# Nanobody mutations against an Erysipelotrichaceae RpiR-type helix-turn-helix protein

A methionine on a helix of the target lay against both CDR1 and CDR2 of the starting nanobody. The target was an HTH rpiR-type domain-containing protein from Erysipelotrichaceae, possibly one domain of it. All structures and binding outcomes here were computed, not measured.

Target sequence: MYILDRLTTVFMNSYPGASSYQISAFLLKNQHKSITLTDVQLDNKISKATLVRFSQAGGFSCFPAMLRALKTEI

Starting nanobody: EVQLVESGGGLVQPGGSLTLSCAASGSTFSLYNFAWYRQAPGKKRELVAGINSDGIIIYMDSVKGRFTISRDNAKNSVYLQMNSLRAEDTAVYYCAANPRGSLDRFYWGQGTLVTVSS

Folding the sequences together gives this model.
């Protein structure tokens, strides 16, 4: 499954107040842009620890690793 | 397993409108989330819009205000109303389905071609 498709399923199955909803929605809306960990934190008020947990749930060691994989896929 | 059949694609002039339909069968429709994706020639597939089983919707910025996704549980169908079409909307459009609660399953239709040209 492509990372983009997983982000869609995460969004679709997340409660609107949850961090998973906010992270997935932000990444989906900005899929064609250069995005950093800081961009996600500032726009969504989400801790680094939360971004690490989100990334690890998707099989990545950290959020920057997930972002690099997503950018390569797109 | 859900089966998806798209229809409604065709040739349309810039500024025109089309309605895409996605008929779902073989499973309980109301338990699925749906999305429209598109793939333009020479480009990677991209999400266009999504609608979950609770009716929560996302649009990509490129289509927001022009496209409307909807679902009709009584007709087992998902729609994409496309207005103010532009040349850059030319693509094969795919209906996709995701069972509620699944992060791993995504079912795809065969696609319907939309061409926007003068």
């Amino acid at each position: 499954m492509y990372i983009l498709d997983r982000l869609t399923t995460v969004f679709m199955n997340s409660y609107p107040g949850a961090s998973s909803y906010q992270i997935s929605a932000f990444l989906l809306k900005n899929q064609h842009k250069s995005i950093t960990l800081t961009d996600v934190q500032l726009d969504n008020k989400i801790s680094k620890a939360t971004l690490v947990r989100f990334s690890q749930a998707g099989g990545f060691s950290c959020f920057p690793a997930m972002l690099r994989a997503l950018k390569t896929e797109i | 397993e859900v089966q998806l059949v798209e229809s409604g694609g065709g040739l349309v002039q810039p500024g025109g409108s089309l309605t895409l339909s996605c008929a779902a069968s073989g499973s309980t429709f109301s338990l699925y989330n749906f999305a429209w994706y598109r793939q333009a020639p020479g480009k990677k597939r991209e999400l266009v819009a999504g609608i979950n089983s609770d009716g929560i919707i996302i649009y990509m910025d490129s289509v927001k205000g022009r496209f409307t996704i909807s679902r009709d549980n009584a007709k087992n169908s998902v729609y994409l109303q496309m207005n103010s079409l532009r040349a850059e909307d030319t693509a094969v459009y795919y209906c996709a389905a995701n069972p509620r609660g699944s992060l791993d399953r995504f079912y795809w239709g065969q696609g319907t071609l939309v061409t926007v040209s003068s």

Numbering runs sequentially along each chain, without an antibody scheme. Each step mutated the template, meaning the best nanobody so far.

## Methionine in place of Phe34, glutamate in place of Phe106

Phe34 in CDR1 grazed target Met12, while Phe106 in CDR3 rested on target Asp5, Thr8 and Thr9. The sequence containing both mutations was predicted to bind far more loosely. No reliable pose emerged. Repulsion between glutamate and target Asp5 was plausible, although this step did not separate the mutations.

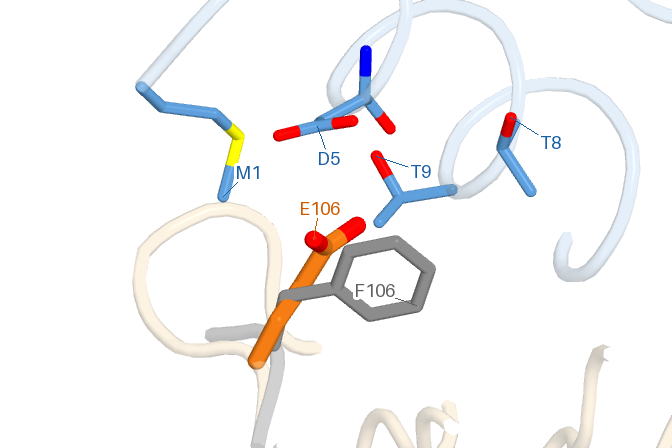
Glutamate (orange) in place of Phe106 (gray), overlaid on the template's pose beside target Met1, Asp5, Thr8 and Thr9 (blue). Only one of the repeated predictions is pictured each time, with dashes for its possible hydrogen bonds; the text goes by what most predictions agree on, which may be fewer bonds.

## Leucine in place of Gly50, tyrosine in place of Asn52

In CDR2, Gly50 scarcely reached target Met12, whereas Asn52 lay against it and hydrogen-bonded to its backbone. Relative to the template, predicted affinity was sharply lowered. The nanobody could not be placed with confidence, perhaps because the added bulk crowded that methionine.

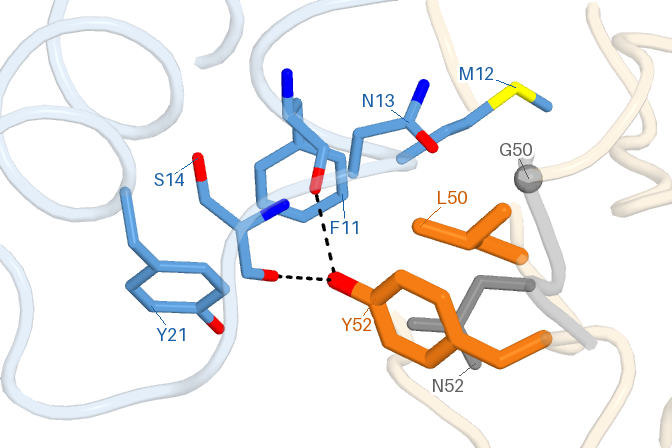
Leucine and tyrosine in place of Gly50 and Asn52, with target Phe11, Met12 and Asn13.

## Serine in place of Leu103, isoleucine in place of Asp104

Leu103 in CDR3 covered target Thr9 and Val10, its backbone hydrogen-bonding to the threonine; Asp104 brushed target Met1. Versus the template, the pair was modelled to bind far worse. It found no dependable pose, and losing leucine's nonpolar surface may have contributed.

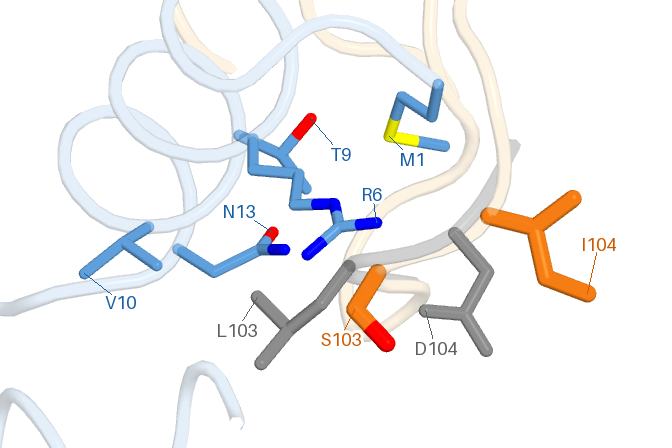
Serine and isoleucine in place of Leu103 and Asp104, with target Met1, Thr9 and Val10.

## Tyrosine in place of Ala35, histidine in place of Leu103

Ala35 in CDR1 just reached target Met12, and Leu103 sat on target Thr9 and Val10. Predicted affinity was compromised. Tyr35 met target Thr8 and Met12, and His103 added target Arg6 to leucine's partners. However, the framework's Tyr37 and Lys44 lost hydrogen bonds to target Thr8 and Thr72, respectively, suggesting that the new rings shifted the nanobody's seating.

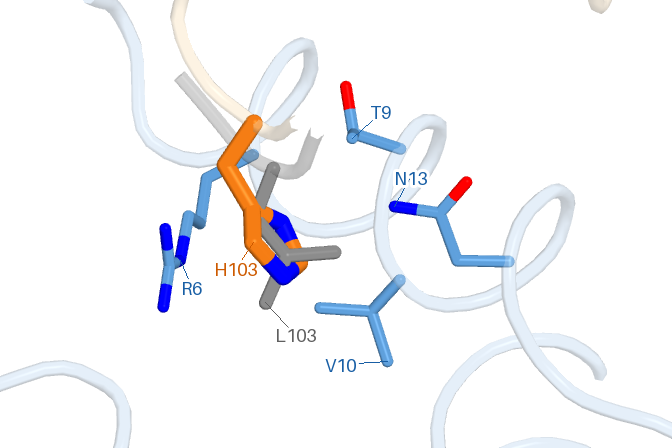
Histidine in place of Leu103, with target Arg6, Thr9 and Val10.

## Threonine in place of Ser102, tryptophan in place of Leu103

The backbones of these CDR3 residues hydrogen-bonded to target Asn13 and Thr9, respectively. The resulting sequence was expected to bind much more loosely. No convincing complex formed; the larger side chains may have disturbed the loop's backbone bonds.

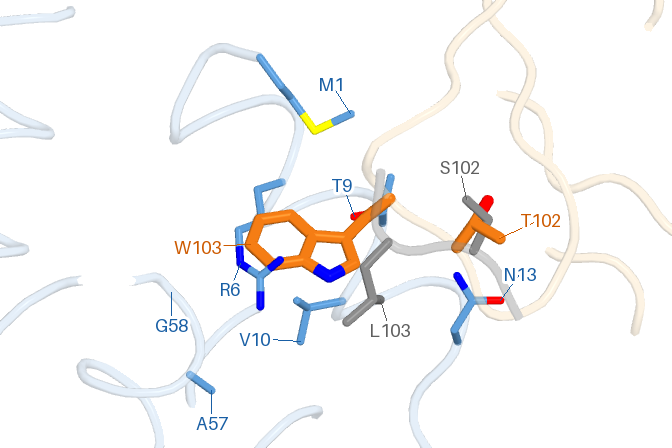
Threonine and tryptophan in place of Ser102 and Leu103, overlaid on the template's pose beside target Thr9, Val10 and Asn13.

## Glycine in place of Asn98, isoleucine in place of Leu103

Both original CDR3 residues touched target Thr9, and Asn98 also hydrogen-bonded to target Asn13. Computed affinity fell far below the template's. The pose was uncertain. Glycine removed a bonding amide and isoleucine branched closer to the backbone, so either could have unsettled the loop.

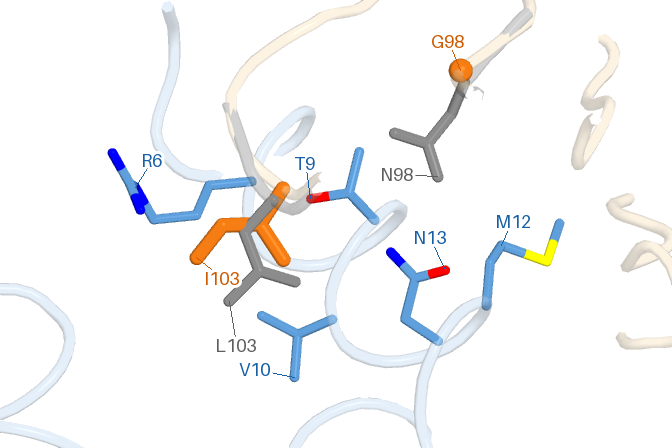
Glycine and isoleucine in place of Asn98 and Leu103, with target Thr9, Val10 and Asn13.

## Leucine in place of Pro99

Pro99 in CDR3 made only glancing contact with target Asn13. Versus the template, leucine was predicted to bind worse. Its contact was equally faint, leaving the loss unexplained, though proline's rigidity may have supported the loop.

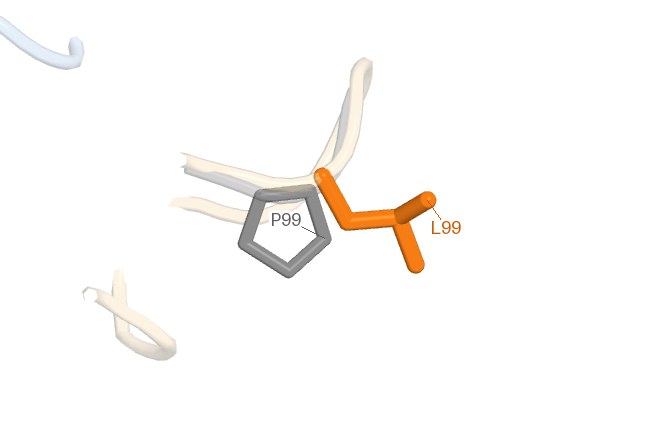
Leucine in place of Pro99, with no target residue near enough to draw.

## Alanine in place of Gly50

Gly50 in CDR2 offered no side chain to nearby target Met12. Predicted affinity improved, and this design became the template. Ala50 pressed against that methionine, as the nanobody's Asn98 and Phe106 now did, while framework Leu47 reached target Thr8. A methyl group probably filled a small gap where the earlier leucine may have been too large.

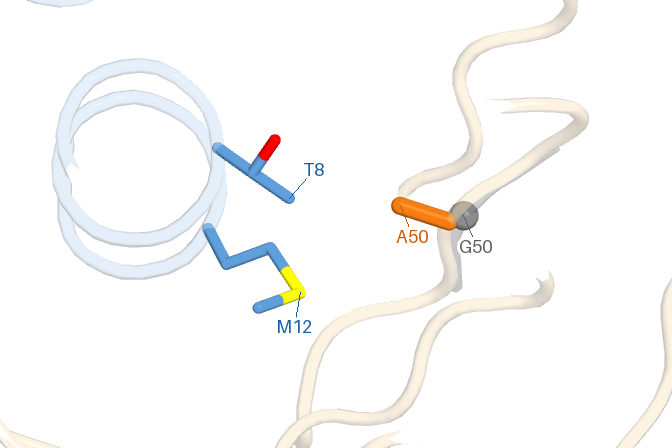
Alanine in place of Gly50, with target Thr8 and Met12.

## Leucine in place of both Ile58 and Phe106

Ile58 in CDR2 nestled among target Phe11, Ala25, Leu28 and Lys29; Phe106 covered target Asp5, Thr8, Thr9 and Met12. The sequence containing both leucines was predicted to bind more tightly and became the template. Leu58 kept those partners except Ala25, while Leu106 touched target Met1, Asp5 and Thr9. Framework contacts with target His32, Glu73 and Ile74 were lost. The contacts did not explain the gain, and neither leucine could be credited alone.

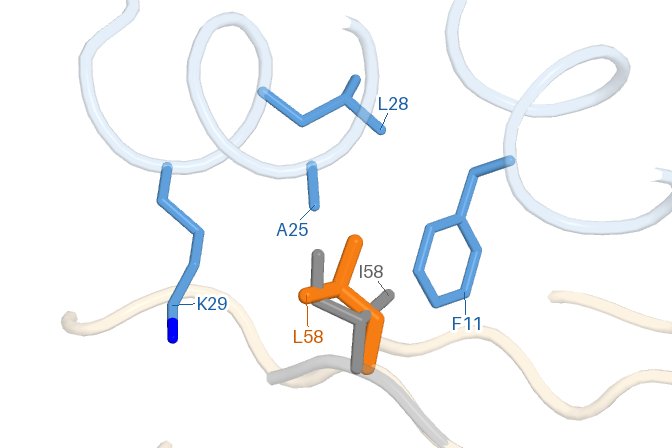
Leucine in place of Ile58, with target Phe11, Ala25, Leu28 and Lys29.

## Leucine in place of Asn98, phenylalanine in place of Leu106

Asn98 touched target Thr9 and Met12 and bonded to Asn13; Leu106 met target Met1, Asp5 and Thr9. Relative to the template, modelled affinity was greatly lowered. No trustworthy pose remained. Since phenylalanine had been accommodated earlier, losing the asparagine's hydrogen bond seemed the likelier cause.

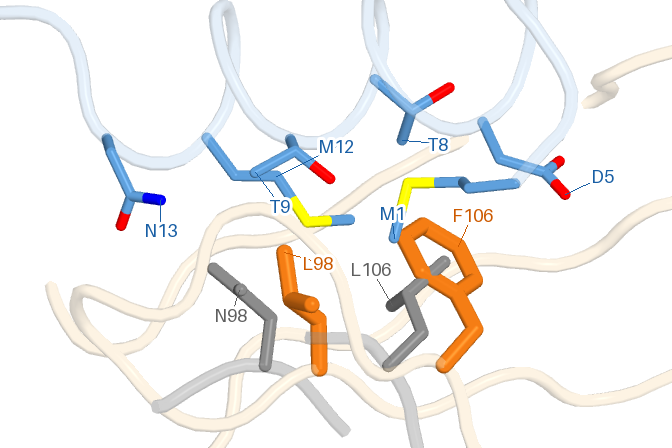
Leucine and phenylalanine in place of Asn98 and Leu106, with target Asp5, Thr9, Met12 and Asn13.

## Threonine in place of Leu103, glutamate in place of Asp104

In this template, Leu103 leaned on target Val10 and Asn13, and Asp104 skimmed target Met1. The variant was computed to bind far worse. Thr103 preserved the backbone bond to target Thr9 and touched Val10, but Glu104 made no lasting contact. The nanobody's Asn98 lost its hold on target Met12 and Asn13, suggesting a CDR3 shift that new framework contacts could not offset.

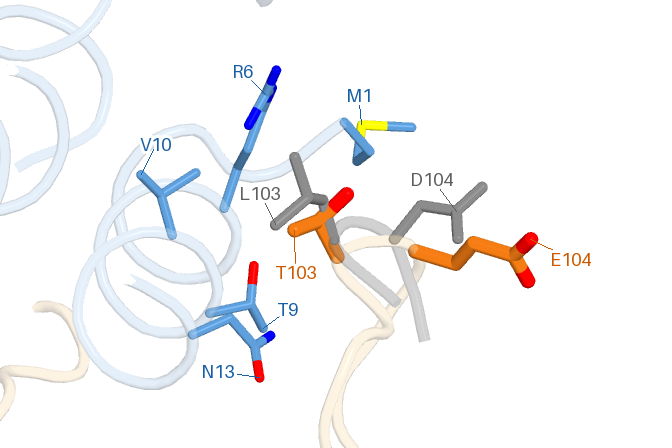
Threonine and glutamate in place of Leu103 and Asp104, with target Thr9, Val10 and Asn13.

## Isoleucine in place of Ser53, leucine in place of Ile57

In CDR2, Ser53 had no consistent target partner, and Ile57 grazed target Phe11. Predicted affinity improved, and both mutations entered the template. Neither new residue gained contacts, so any effect was probably indirect. Framework Tyr37 settled against target Leu4 and Thr8, the nanobody's Lys44 bonded to the backbone of target Thr72, and its Lys64 no longer sat near the like-charged target Lys29.

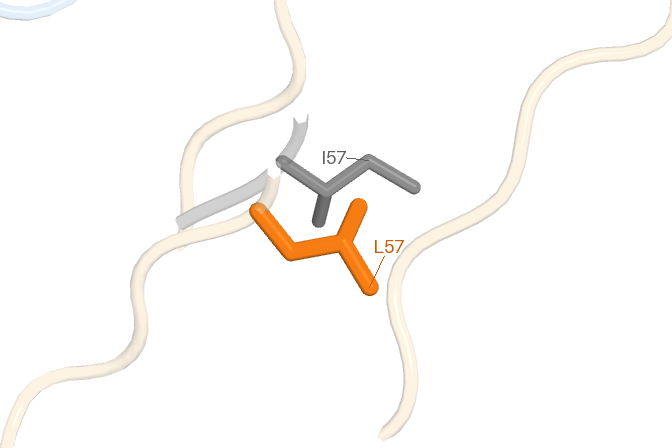
Leucine in place of Ile57, with no target residue within drawing range.

## Methionine in place of Asn52, tyrosine in place of Ile56

Asn52 lay on target Met12, and its CDR2 neighbour Ile56 on target Pro16 and Tyr21. The sequence containing these mutations was predicted to bind far more loosely. Its placement was unresolved, possibly because this stretch lacked room for longer side chains.

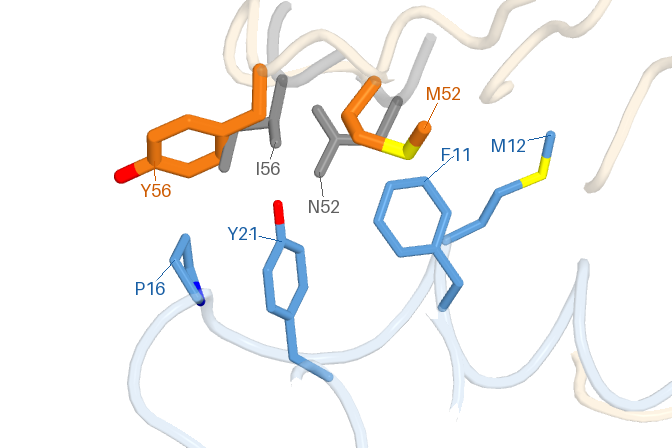
Methionine and tyrosine in place of Asn52 and Ile56, with target Met12, Pro16 and Tyr21.

## Glutamate in place of Leu106

Leu106 rested against target Asp5 and Thr9. Relative to the template, this single mutation lowered predicted affinity steeply. No credible pose survived. Exchanging nonpolar packing for a negative charge beside an aspartate was the likely penalty, consistent with the first step.

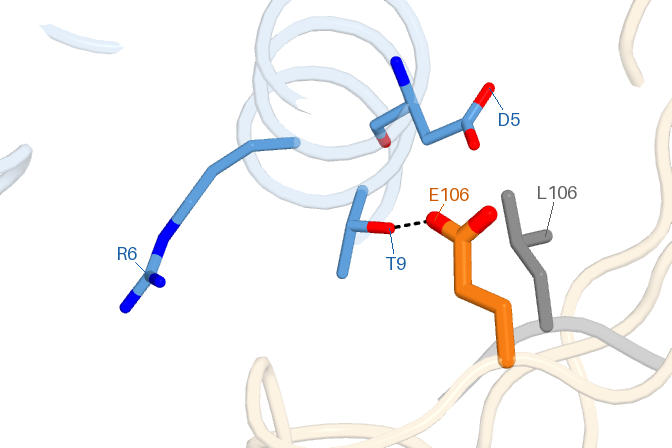
Glutamate in place of Leu106, with target Asp5, Arg6 and Thr9.

## Aspartate in place of Ser102, proline in place of Leu103

Ser102 bonded through its backbone to target Asn13, while Leu103 covered target Thr9 and Val10. The pair was modelled to bind about as well as the template, which was retained. Asp102 hardly reached target Asn13, but Pro103 kept its packing and backbone bond with target Thr9. Proline may have steadied the loop enough to compensate for lost contacts.

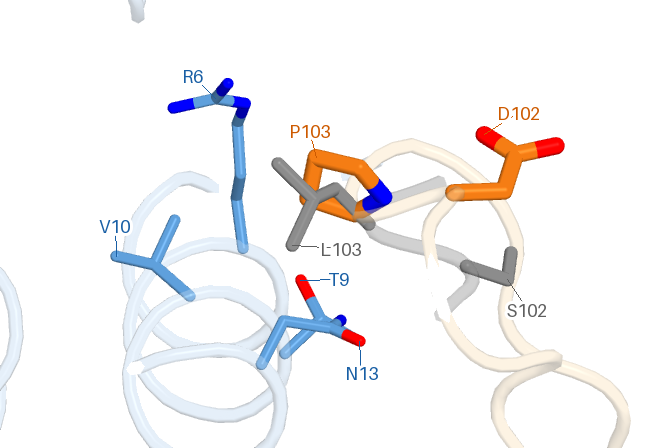
Aspartate and proline in place of Ser102 and Leu103, with target Thr9, Val10 and Asn13.

## Tyrosine in place of Phe34, methionine in place of Leu57

Phe34 and Leu57 only brushed target Met12 and Phe11, respectively. Predicted affinity was essentially unaltered, and the template stayed. Both replacements remained marginal to the interface, which probably explained why these conservative mutations were tolerated.

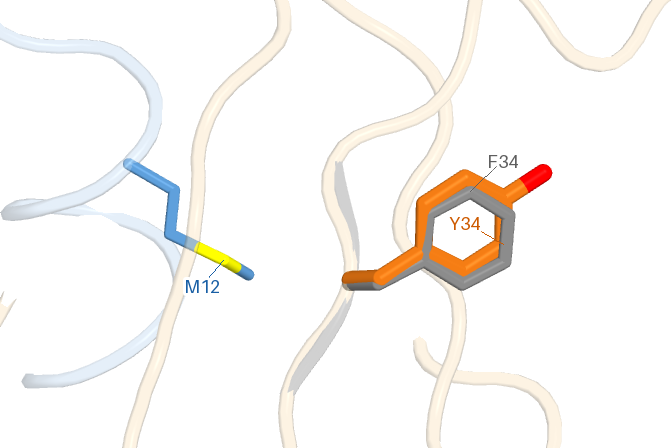
Tyrosine in place of Phe34, with target Met12.

## Tryptophan in place of Asn33, tyrosine in place of Leu58

Asn33 in CDR1 touched target Met12 and hydrogen-bonded to Asn13; Leu58 sat among target Phe11, Ala25, Leu28 and Lys29. The sequence containing both aromatics was expected to bind much more loosely. It gave no reliable complex. Either ring could have overfilled its site, and tryptophan also removed a bonding amide.

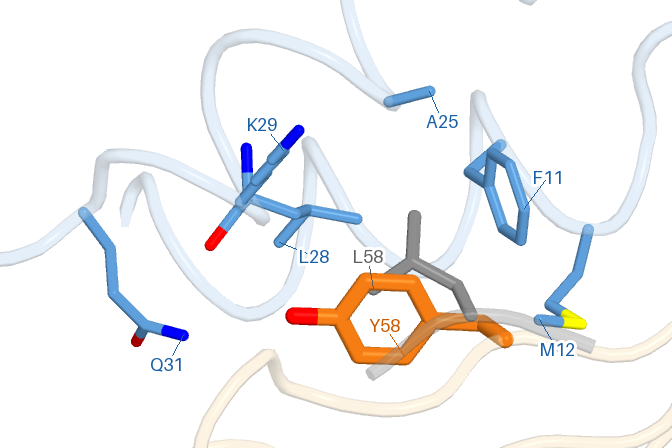
Tyrosine in place of Leu58, with target Phe11, Ala25, Leu28 and Lys29.

## The final design and the target's preferences

The best design carried alanine in place of Gly50, isoleucine in place of Ser53, and leucine in place of Ile57, Ile58 and Phe106. It was predicted to bind far better than the start, with a confidently modelled interface.

Final nanobody: EVQLVESGGGLVQPGGSLTLSCAASGSTFSLYNFAWYRQAPGKKRELVAAINIDGILLYMDSVKGRFTISRDNAKNSVYLQMNSLRAEDTAVYYCAANPRGSLDRLYWGQGTLVTVSS

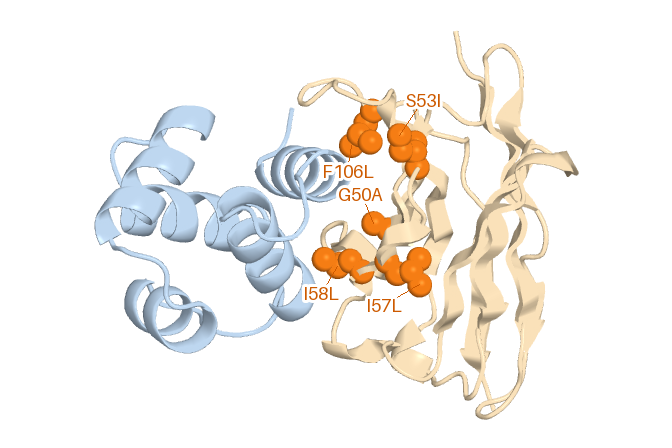
The final complex, with the target pale blue, the nanobody pale orange and mutated side chains as orange spheres.

The predictions favored compact nanobody residues around target Met12: alanine at 50, the only gain traced to a single mutation, and the original asparagines at 33, 52 and 98. Target Asn13 took hydrogen bonds from the nanobody's Asn33, Asn98 and CDR3 backbone. Medium aliphatic side chains suited the flanks, with Ile56 on target Pro16 and Tyr21, Leu58 by target Phe11 and Leu28, and Leu103 and Leu106 along target Thr9. Proline at 103 was also tolerated alongside aspartate at 102. Framework Tyr37, Lys44, Glu46, Leu47 and Asp61 extended the interface, the last forming a salt bridge with target Lys33.

The predictions argued most directly against glutamate at nanobody position 106 and leucine at 99. On the weaker evidence of paired mutations, they also favored keeping the amide at 98 and avoiding large aromatic rings at 33, 35, 52, 56, 58 and 103.